The target is an MGMT family protein from Acidimicrobiales.

Target sequence: MAAVISRSGVVSPLSNAADLVFHRLLVSANSDPTASITHVLMALSEGEVVSYGDIAADAGWPRHARLVARILAEGVPGCAWWRVVTATGRLVPGAEIRQSKLLVAEGVTVVHARVVDAPHGRFHRQRP

Starting nanobody (VHH), numbered sequentially along the chain: EVQLVESGGGLVQAGGSLRLSCVASGITISNNALAWYRQPPGNERDWVATIDDGSTYYADSVKGRFTVSRDNAKNTLYLQMNSLEPEDTATYYCWDFDSQIWGQGTLVTVSS

All structures and binding outcomes here are predictions from modeled complexes of target and binder, not measurements.

## Mutant 1: N31T and N32H

Q: What happens when two neighboring asparagines in the binder's CDR1 are replaced, through N31T and N32H?

A: The mutant is predicted to bind better, and it becomes the parent sequence. The contacts do not explain why. The backbone of binder N31 hydrogen-bonds to target R98, whereas T31 only grazes that arginine, and H32 loses the faint contact that N32 has with it. Binder T50 also stops packing against target G94, and binder D52 loses a hydrogen bond to the target's R98 backbone.

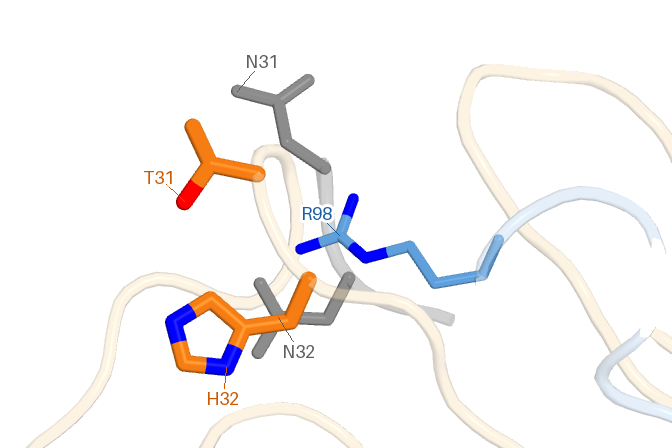
N31T and N32H are shown with the old side chains in gray, the new ones in orange and target R98 in blue. Here and below, any dashes link polar atoms that lie close in one sampled model; a bond that most other predictions lack is treated as absent in the text.

## Mutant 2: A33E and D52G

Q: Suppose A33E adds an acid to CDR1 while D52G removes one from CDR2. How does the binder fare?

A: It is predicted to bind far worse, and the parent sequence stays. In the parent, binder A33 and D52 both rest against R98 on a target helix, with D52 forming a salt bridge. The mutant cannot be placed reliably. Glycine cannot make that bridge, and glutamate may crowd a space suited to alanine, so either mutation could be responsible.

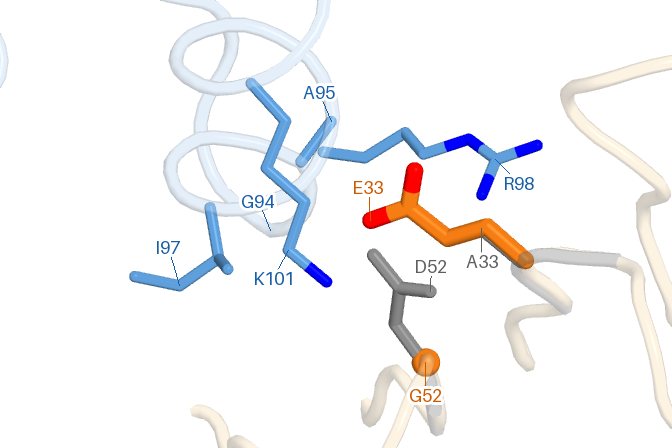
A33E and D52G are laid onto the parent's pose near target I97, R98 and K101.

## Mutant 3: S55D and Q100R

Q: What do two new charges do, S55D in CDR2 and Q100R in CDR3?

A: Their predicted effect is strongly negative, so neither is kept. Binder S55 has no lasting contact, but binder Q100 lies against target G75, V76 and W81 and hydrogen-bonds to the V76 backbone. No trustworthy complex emerges for the mutant. A longer, charged arginine may fit this largely nonpolar patch poorly, although S55D could contribute.

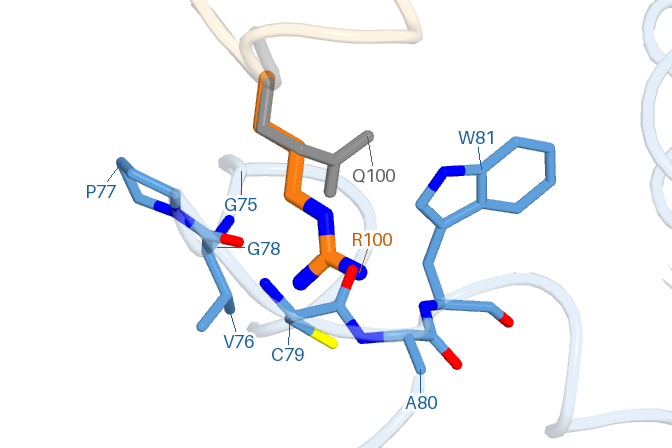
Q100R is overlaid on the parent's pose beside target G75, V76, P77 and W81.

## Mutant 4: Y57K and Q100E

Q: How about a lysine in CDR2, Y57K, together with a glutamate in CDR3, Q100E?

A: By the model, this mutant is far less likely to bind, and it is dropped. Its position on the target is uncertain. In the parent, binder Y57 covers the hydrophobic side chain of target I97, a less natural partner for lysine. Glutamate preserves the shape of binder Q100, but it adds a charge and lacks the amide's hydrogen-bond donor, which may matter beside the target's V76 backbone.

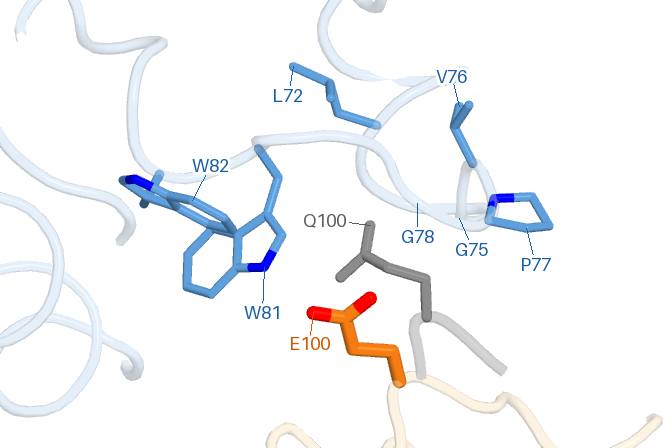
Q100E appears among target L72, G75, V76 and W81.

## Mutant 5: H32N and Q100R

Q: What if Q100R is paired with H32N, which restores a starting residue in CDR1?

A: The pair is computed to be highly unfavorable, leaving the parent unchanged. Binder H32 has no stable contact to lose, yet the model finds no convincing arrangement for the mutant. Both mutants carrying Q100R fare badly, which suggests that arginine disrupts the fit glutamine has against target V76 and W81.

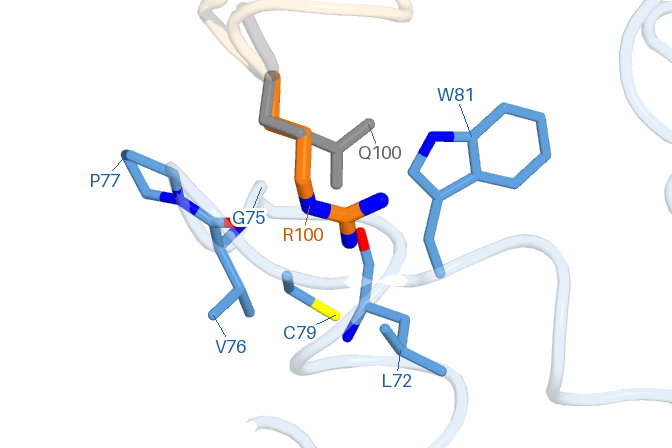
Q100R is set on the parent's pose near target L72, V76 and W81.

## Mutant 6: T50R and Y57V

Q: Within CDR2, T50R lengthens one side chain and Y57V shortens another. Which way does the prediction move?

A: The mutant is predicted to bind worse and is not carried forward. Binder T50 hydrogen-bonds to the backbone of target G94, while R50 bonds to that of target P93 and leans on G94. Binder V57 also meets G94, where the tyrosine meets target I97.

The rest of the interface shifts too. Binder A33 and D52 gain contact with target A95, and D52 bonds to the target's E96 backbone. However, binder W47 leaves target G94, and the salt bridges from binder D52 to target R98 and from binder D53 to target K101 disappear. The new contacts apparently do not repay these losses.

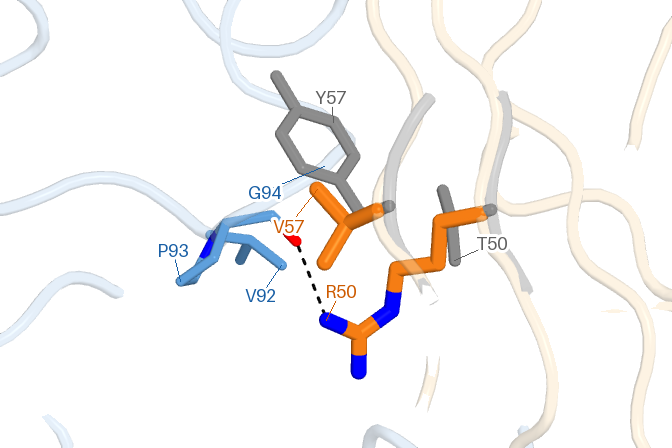
T50R and Y57V are shown by target V92, P93 and G94, with the parent laid onto the mutant's pose.

## Mutant 7: F97I and D98L

Q: What follows when F97I and D98L put two aliphatic side chains into CDR3?

A: Predicted binding is far worse, and the parent stands. Binder F97 nestles against target W81 and A95, with a backbone hydrogen bond to W81, while binder D98 forms a salt bridge with target R98. The mutant has no dependable placement. Losing the flat ring beside a tryptophan, the charge beside an arginine, or both could account for this.

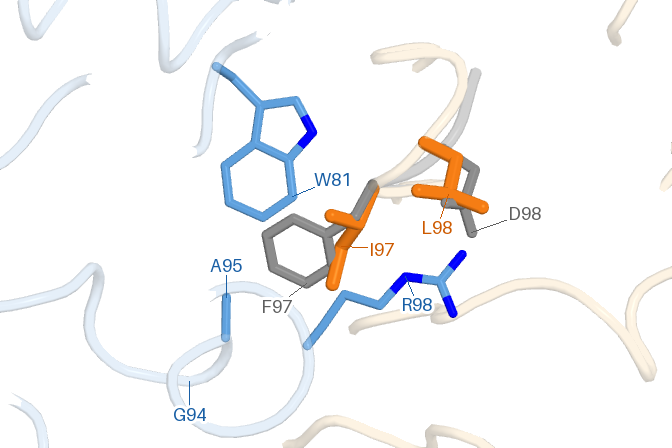
F97I and D98L are superposed on the parent's pose with target W81, G94, A95 and R98.

## Mutant 8: D52F and S99T

Q: How does the binder respond to an aromatic ring in CDR2, D52F, plus an extra methyl group in CDR3, S99T?

A: It becomes much less likely to bind, by the model, so both mutations are discarded. Binder S99 only brushes target P77, whereas binder D52 pairs its charge with target R98. There is no reliable mutant complex to inspect, but removing that charge seems the likelier cause.

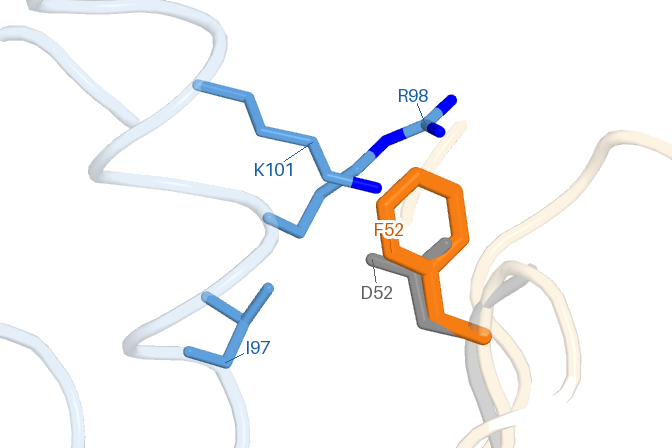
D52F is laid onto the parent's pose beside target I97, R98 and K101.

## Mutant 9: D52W and Q100M

Q: Take tryptophan in CDR2 and methionine in CDR3. What do D52W and Q100M yield?

A: The predicted effect is strongly negative, and the parent is retained. The model cannot settle on a complex. Tryptophan can stack on arginine, but it cannot reproduce the salt bridge to target R98, and methionine offers no amide to the target's V76 backbone. Nonpolar bulk seems a poor substitute at one or both sites.

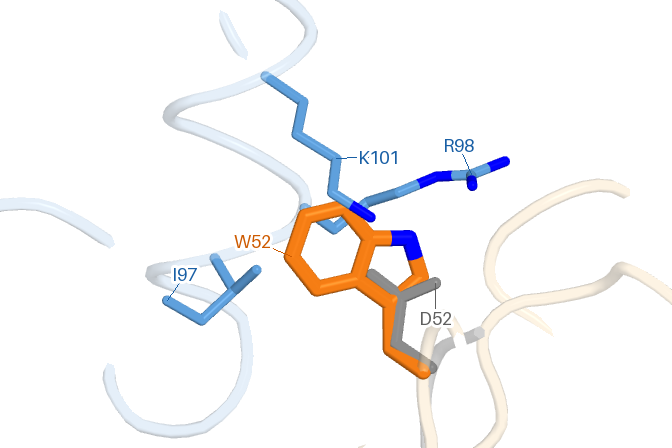
D52W is overlaid on the parent's pose next to target I97, R98 and K101.

## Mutant 10: Y57F and I101F

Q: What comes of placing phenylalanine in both CDR2 and CDR3, with Y57F and I101F?

A: This mutant is predicted to bind better and becomes the parent sequence. Binder F57 still lies on target I97, so the tyrosine hydroxyl appears dispensable. Binder I101 hardly reaches target P77, but F101 packs against it. Aromatic rings often sit well on proline, which may help here, though the gain cannot be assigned to either mutation alone.

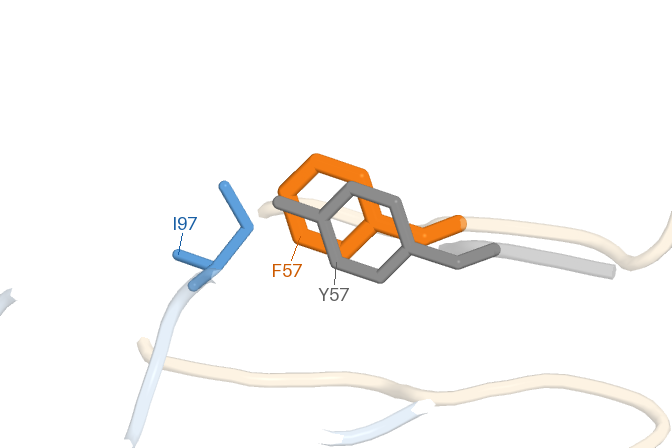
Y57F is shown with target I97.

## Mutant 11: F97L and F101N

Q: CDR3 now holds two phenylalanines. What happens when F97L and F101N replace them?

A: The change is computed to be very unfavorable and is not adopted. In the parent, binder F97 fits against target W81, G94 and A95, and binder F101 covers target P77. The mutant's placement is unresolved. Leucine is hydrophobic but lacks a ring's broad face, and asparagine is small and polar, so packing may suffer at both sites.

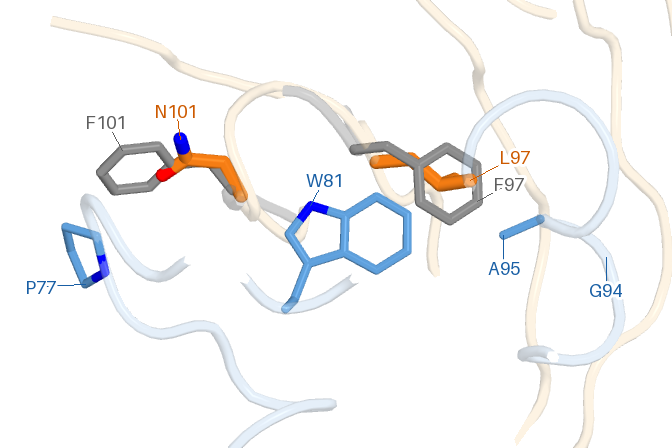
F97L and F101N appear with target P77, W81, G94 and A95.

## Mutant 12: D53S and F97S

Q: Consider two serines, D53S in CDR2 and F97S in CDR3. What does the model say?

A: It rates the mutant far less likely to bind, so the parent remains. No clear binding mode emerges. Serine can neither form binder D53's salt bridge with target K101 nor fill binder F97's space beside target W81. Every replacement of F97 so far accompanies a large predicted loss, which points toward the ring without isolating it.

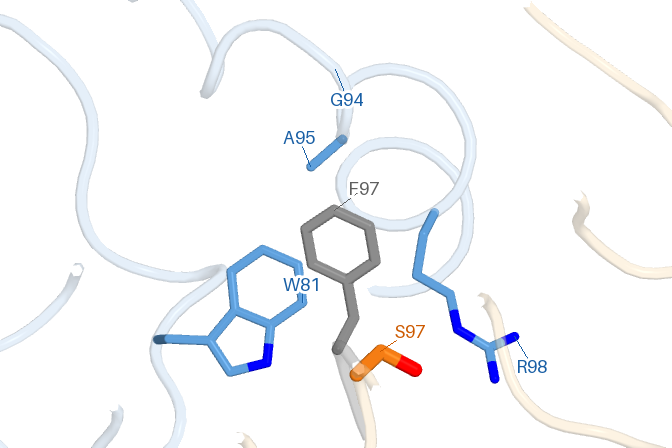
F97S is placed on the parent's pose among target W81, G94, A95 and R98.

## Mutant 13: D53Q and Q100I

Q: What is the effect of a neutral amide in CDR2, D53Q, alongside a branched hydrocarbon in CDR3, Q100I?

A: The mutant is predicted to bind far worse and is set aside. Binder Q53 only skims target K101, with the salt bridge gone. Binder I100 keeps glutamine's contacts with target G75, V76 and W81, but neighboring binder F101 comes off target P77. Binder W47 and W102 gain packing on target P93 and A73, respectively. Isoleucine's branching may unsettle CDR3, although these contacts do not clearly explain so large a drop.

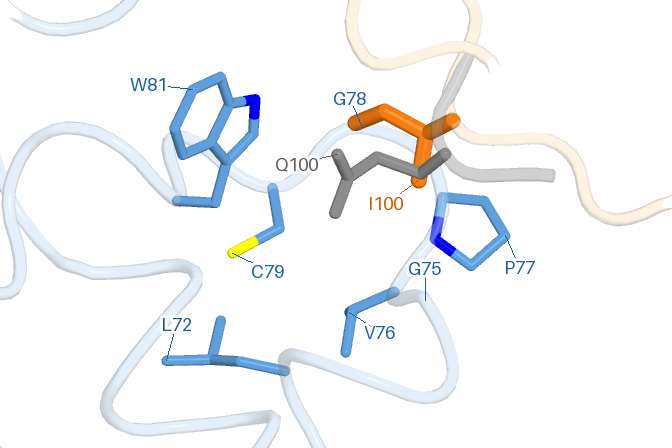
Q100I is drawn beside target G75, V76, P77 and W81.

## Mutant 14: T31D and A33W

Q: Back in CDR1, T31D adds a charge and A33W adds a large ring. How does that turn out?

A: The predicted effect is sharply negative, and neither mutation is kept. In the current parent, binder T31 hydrogen-bonds through its backbone to target R98, and binder A33 sits against the same arginine. The mutant has no credible docked position. An acid near arginine looks reasonable, but tryptophan may be too big for the space that alanine occupies.

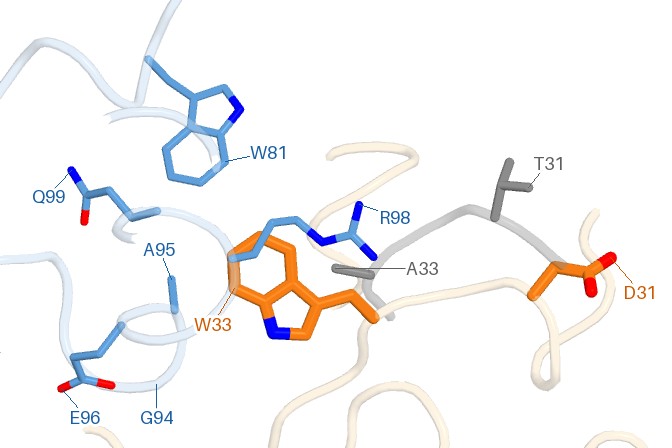
T31D and A33W are shown near target W81, A95, E96 and R98.

## Mutant 15: T50D and D98E

Q: What if T50D introduces an acid in CDR2 while D98E lengthens one in CDR3?

A: Together they are computed to be highly unfavorable, so the parent holds. The model gives no firm placement. Binder T50 hydrogen-bonds to the target's G94 backbone, which offers no positive charge to balance an aspartate. Binder E98 remains acidic, but its extra length may misalign the salt bridge with target R98.

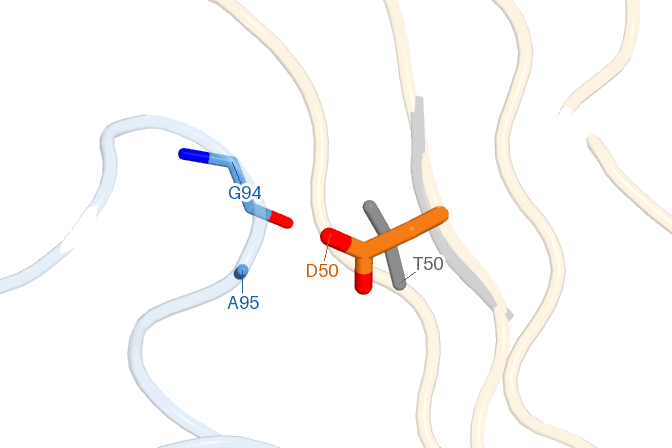
T50D is laid onto the parent's pose by target G94 and A95.

## Mutant 16: T50A and D53L

Q: How do two nonpolar replacements in CDR2, T50A and D53L, affect the binder?

A: It is far less likely to bind, by the model, and both are dropped. Alanine has no hydroxyl to offer the target's G94 backbone, and leucine has no charge for target K101. Without a reliable complex the cause stays open, though all three mutants that replace binder T50 fare worse, suggesting that a small hydroxyl side chain suits this spot.

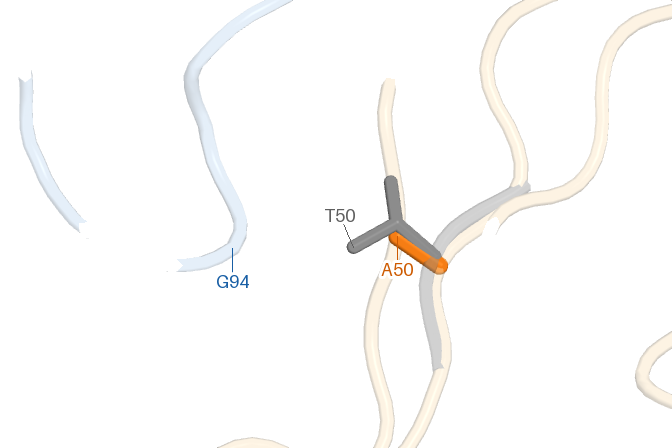
T50A is superposed on the parent's pose next to target G94.

## Mutant 17: H32Q and F101I

Q: What results from H32Q in CDR1 combined with F101I, a return to the starting residue in CDR3?

A: Predicted binding is about the same, and the parent is kept. Binder position 32 makes only glancing contact with target R98 as either histidine or glutamine. Binder I101 gives up most of the ring's contact with target P77. That packing therefore seems a modest contributor, unless H32Q offsets its loss.

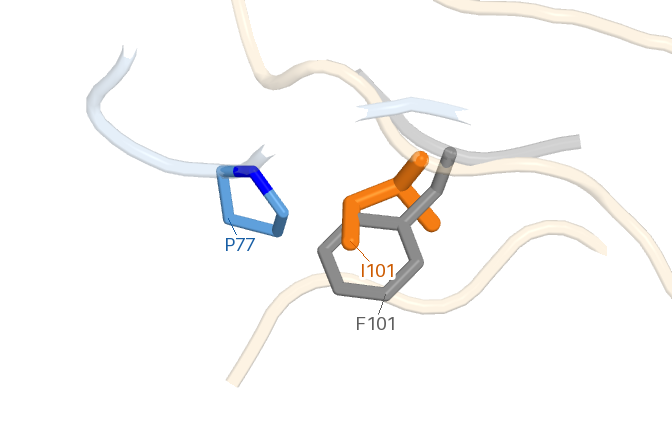
F101I is shown with target P77.

## Mutant 18: D53P and F57T

Q: In CDR2, D53P swaps an acid for proline and F57T swaps a ring for threonine. What is the outcome?

A: The mutant is predicted to bind far better, and it becomes the parent sequence. Binder P53 only grazes target K101 where D53 forms a salt bridge, and binder T57 lightly brushes target G94 and I97 where F57 packs against I97. These thinner contacts do not explain the gain. Proline may hold CDR2 in a helpful shape, and binder D52 now bridges to target K101 as well as R98, but neither mutation is tested alone.

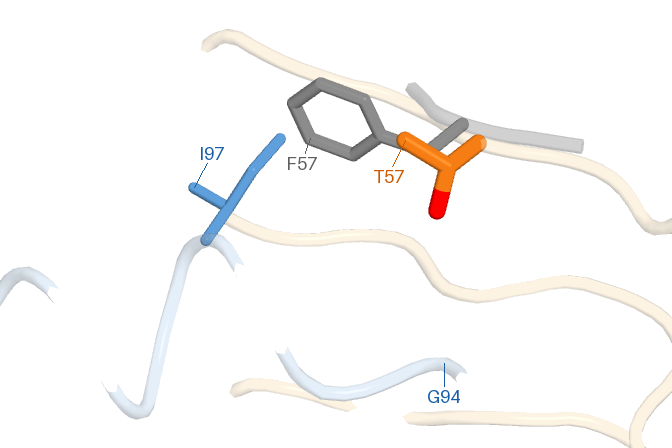
F57T appears beside target G94 and I97.

## What the predictions favor

The best design overall carries N31T, N32H, D53P, Y57T and I101F relative to the start. It is predicted to bind far better than the starting nanobody, and its interface is modeled with confidence.

Its sequence: EVQLVESGGGLVQAGGSLRLSCVASGITISTHALAWYRQPPGNERDWVATIDPGSTTYADSVKGRFTVSRDNAKNTLYLQMNSLEPEDTATYYCWDFDSQFWGQGTLVTVSS

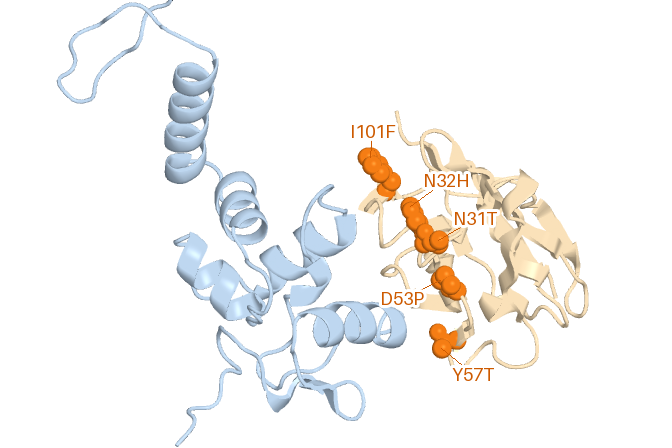
The whole final complex shows the target in pale blue, the binder in pale orange and the side chains that differ from the start as orange spheres.

At the target helix bearing R98 and K101, the predictions favor short acids and little bulk. Binder D52 forms salt bridges with both residues, and binder D98 with R98. The binder's small A33 and its T31 backbone meet the same arginine. At target G94, they favor the hydroxyl of binder T50, with framework W47 packing alongside.

Around target W81 and the G75 to P77 loop, they favor an aromatic ring at binder position 97 and a neutral glutamine at 100. Binder W95 lies on target G75, and binder W102 meets target A73 and E74, though neither tryptophan is varied. A ring at binder position 101 covers target P77 but appears optional. The binder needs neither an acid at 53 nor a ring at 57, where proline and threonine together give the best prediction.

The predictions disfavor mutants that enlarge binder A33, remove the charge of D52, or replace T50, F97, D98 or Q100. Because every mutant carries two mutations, these preferences are inferences, strongest where several different replacements point the same way.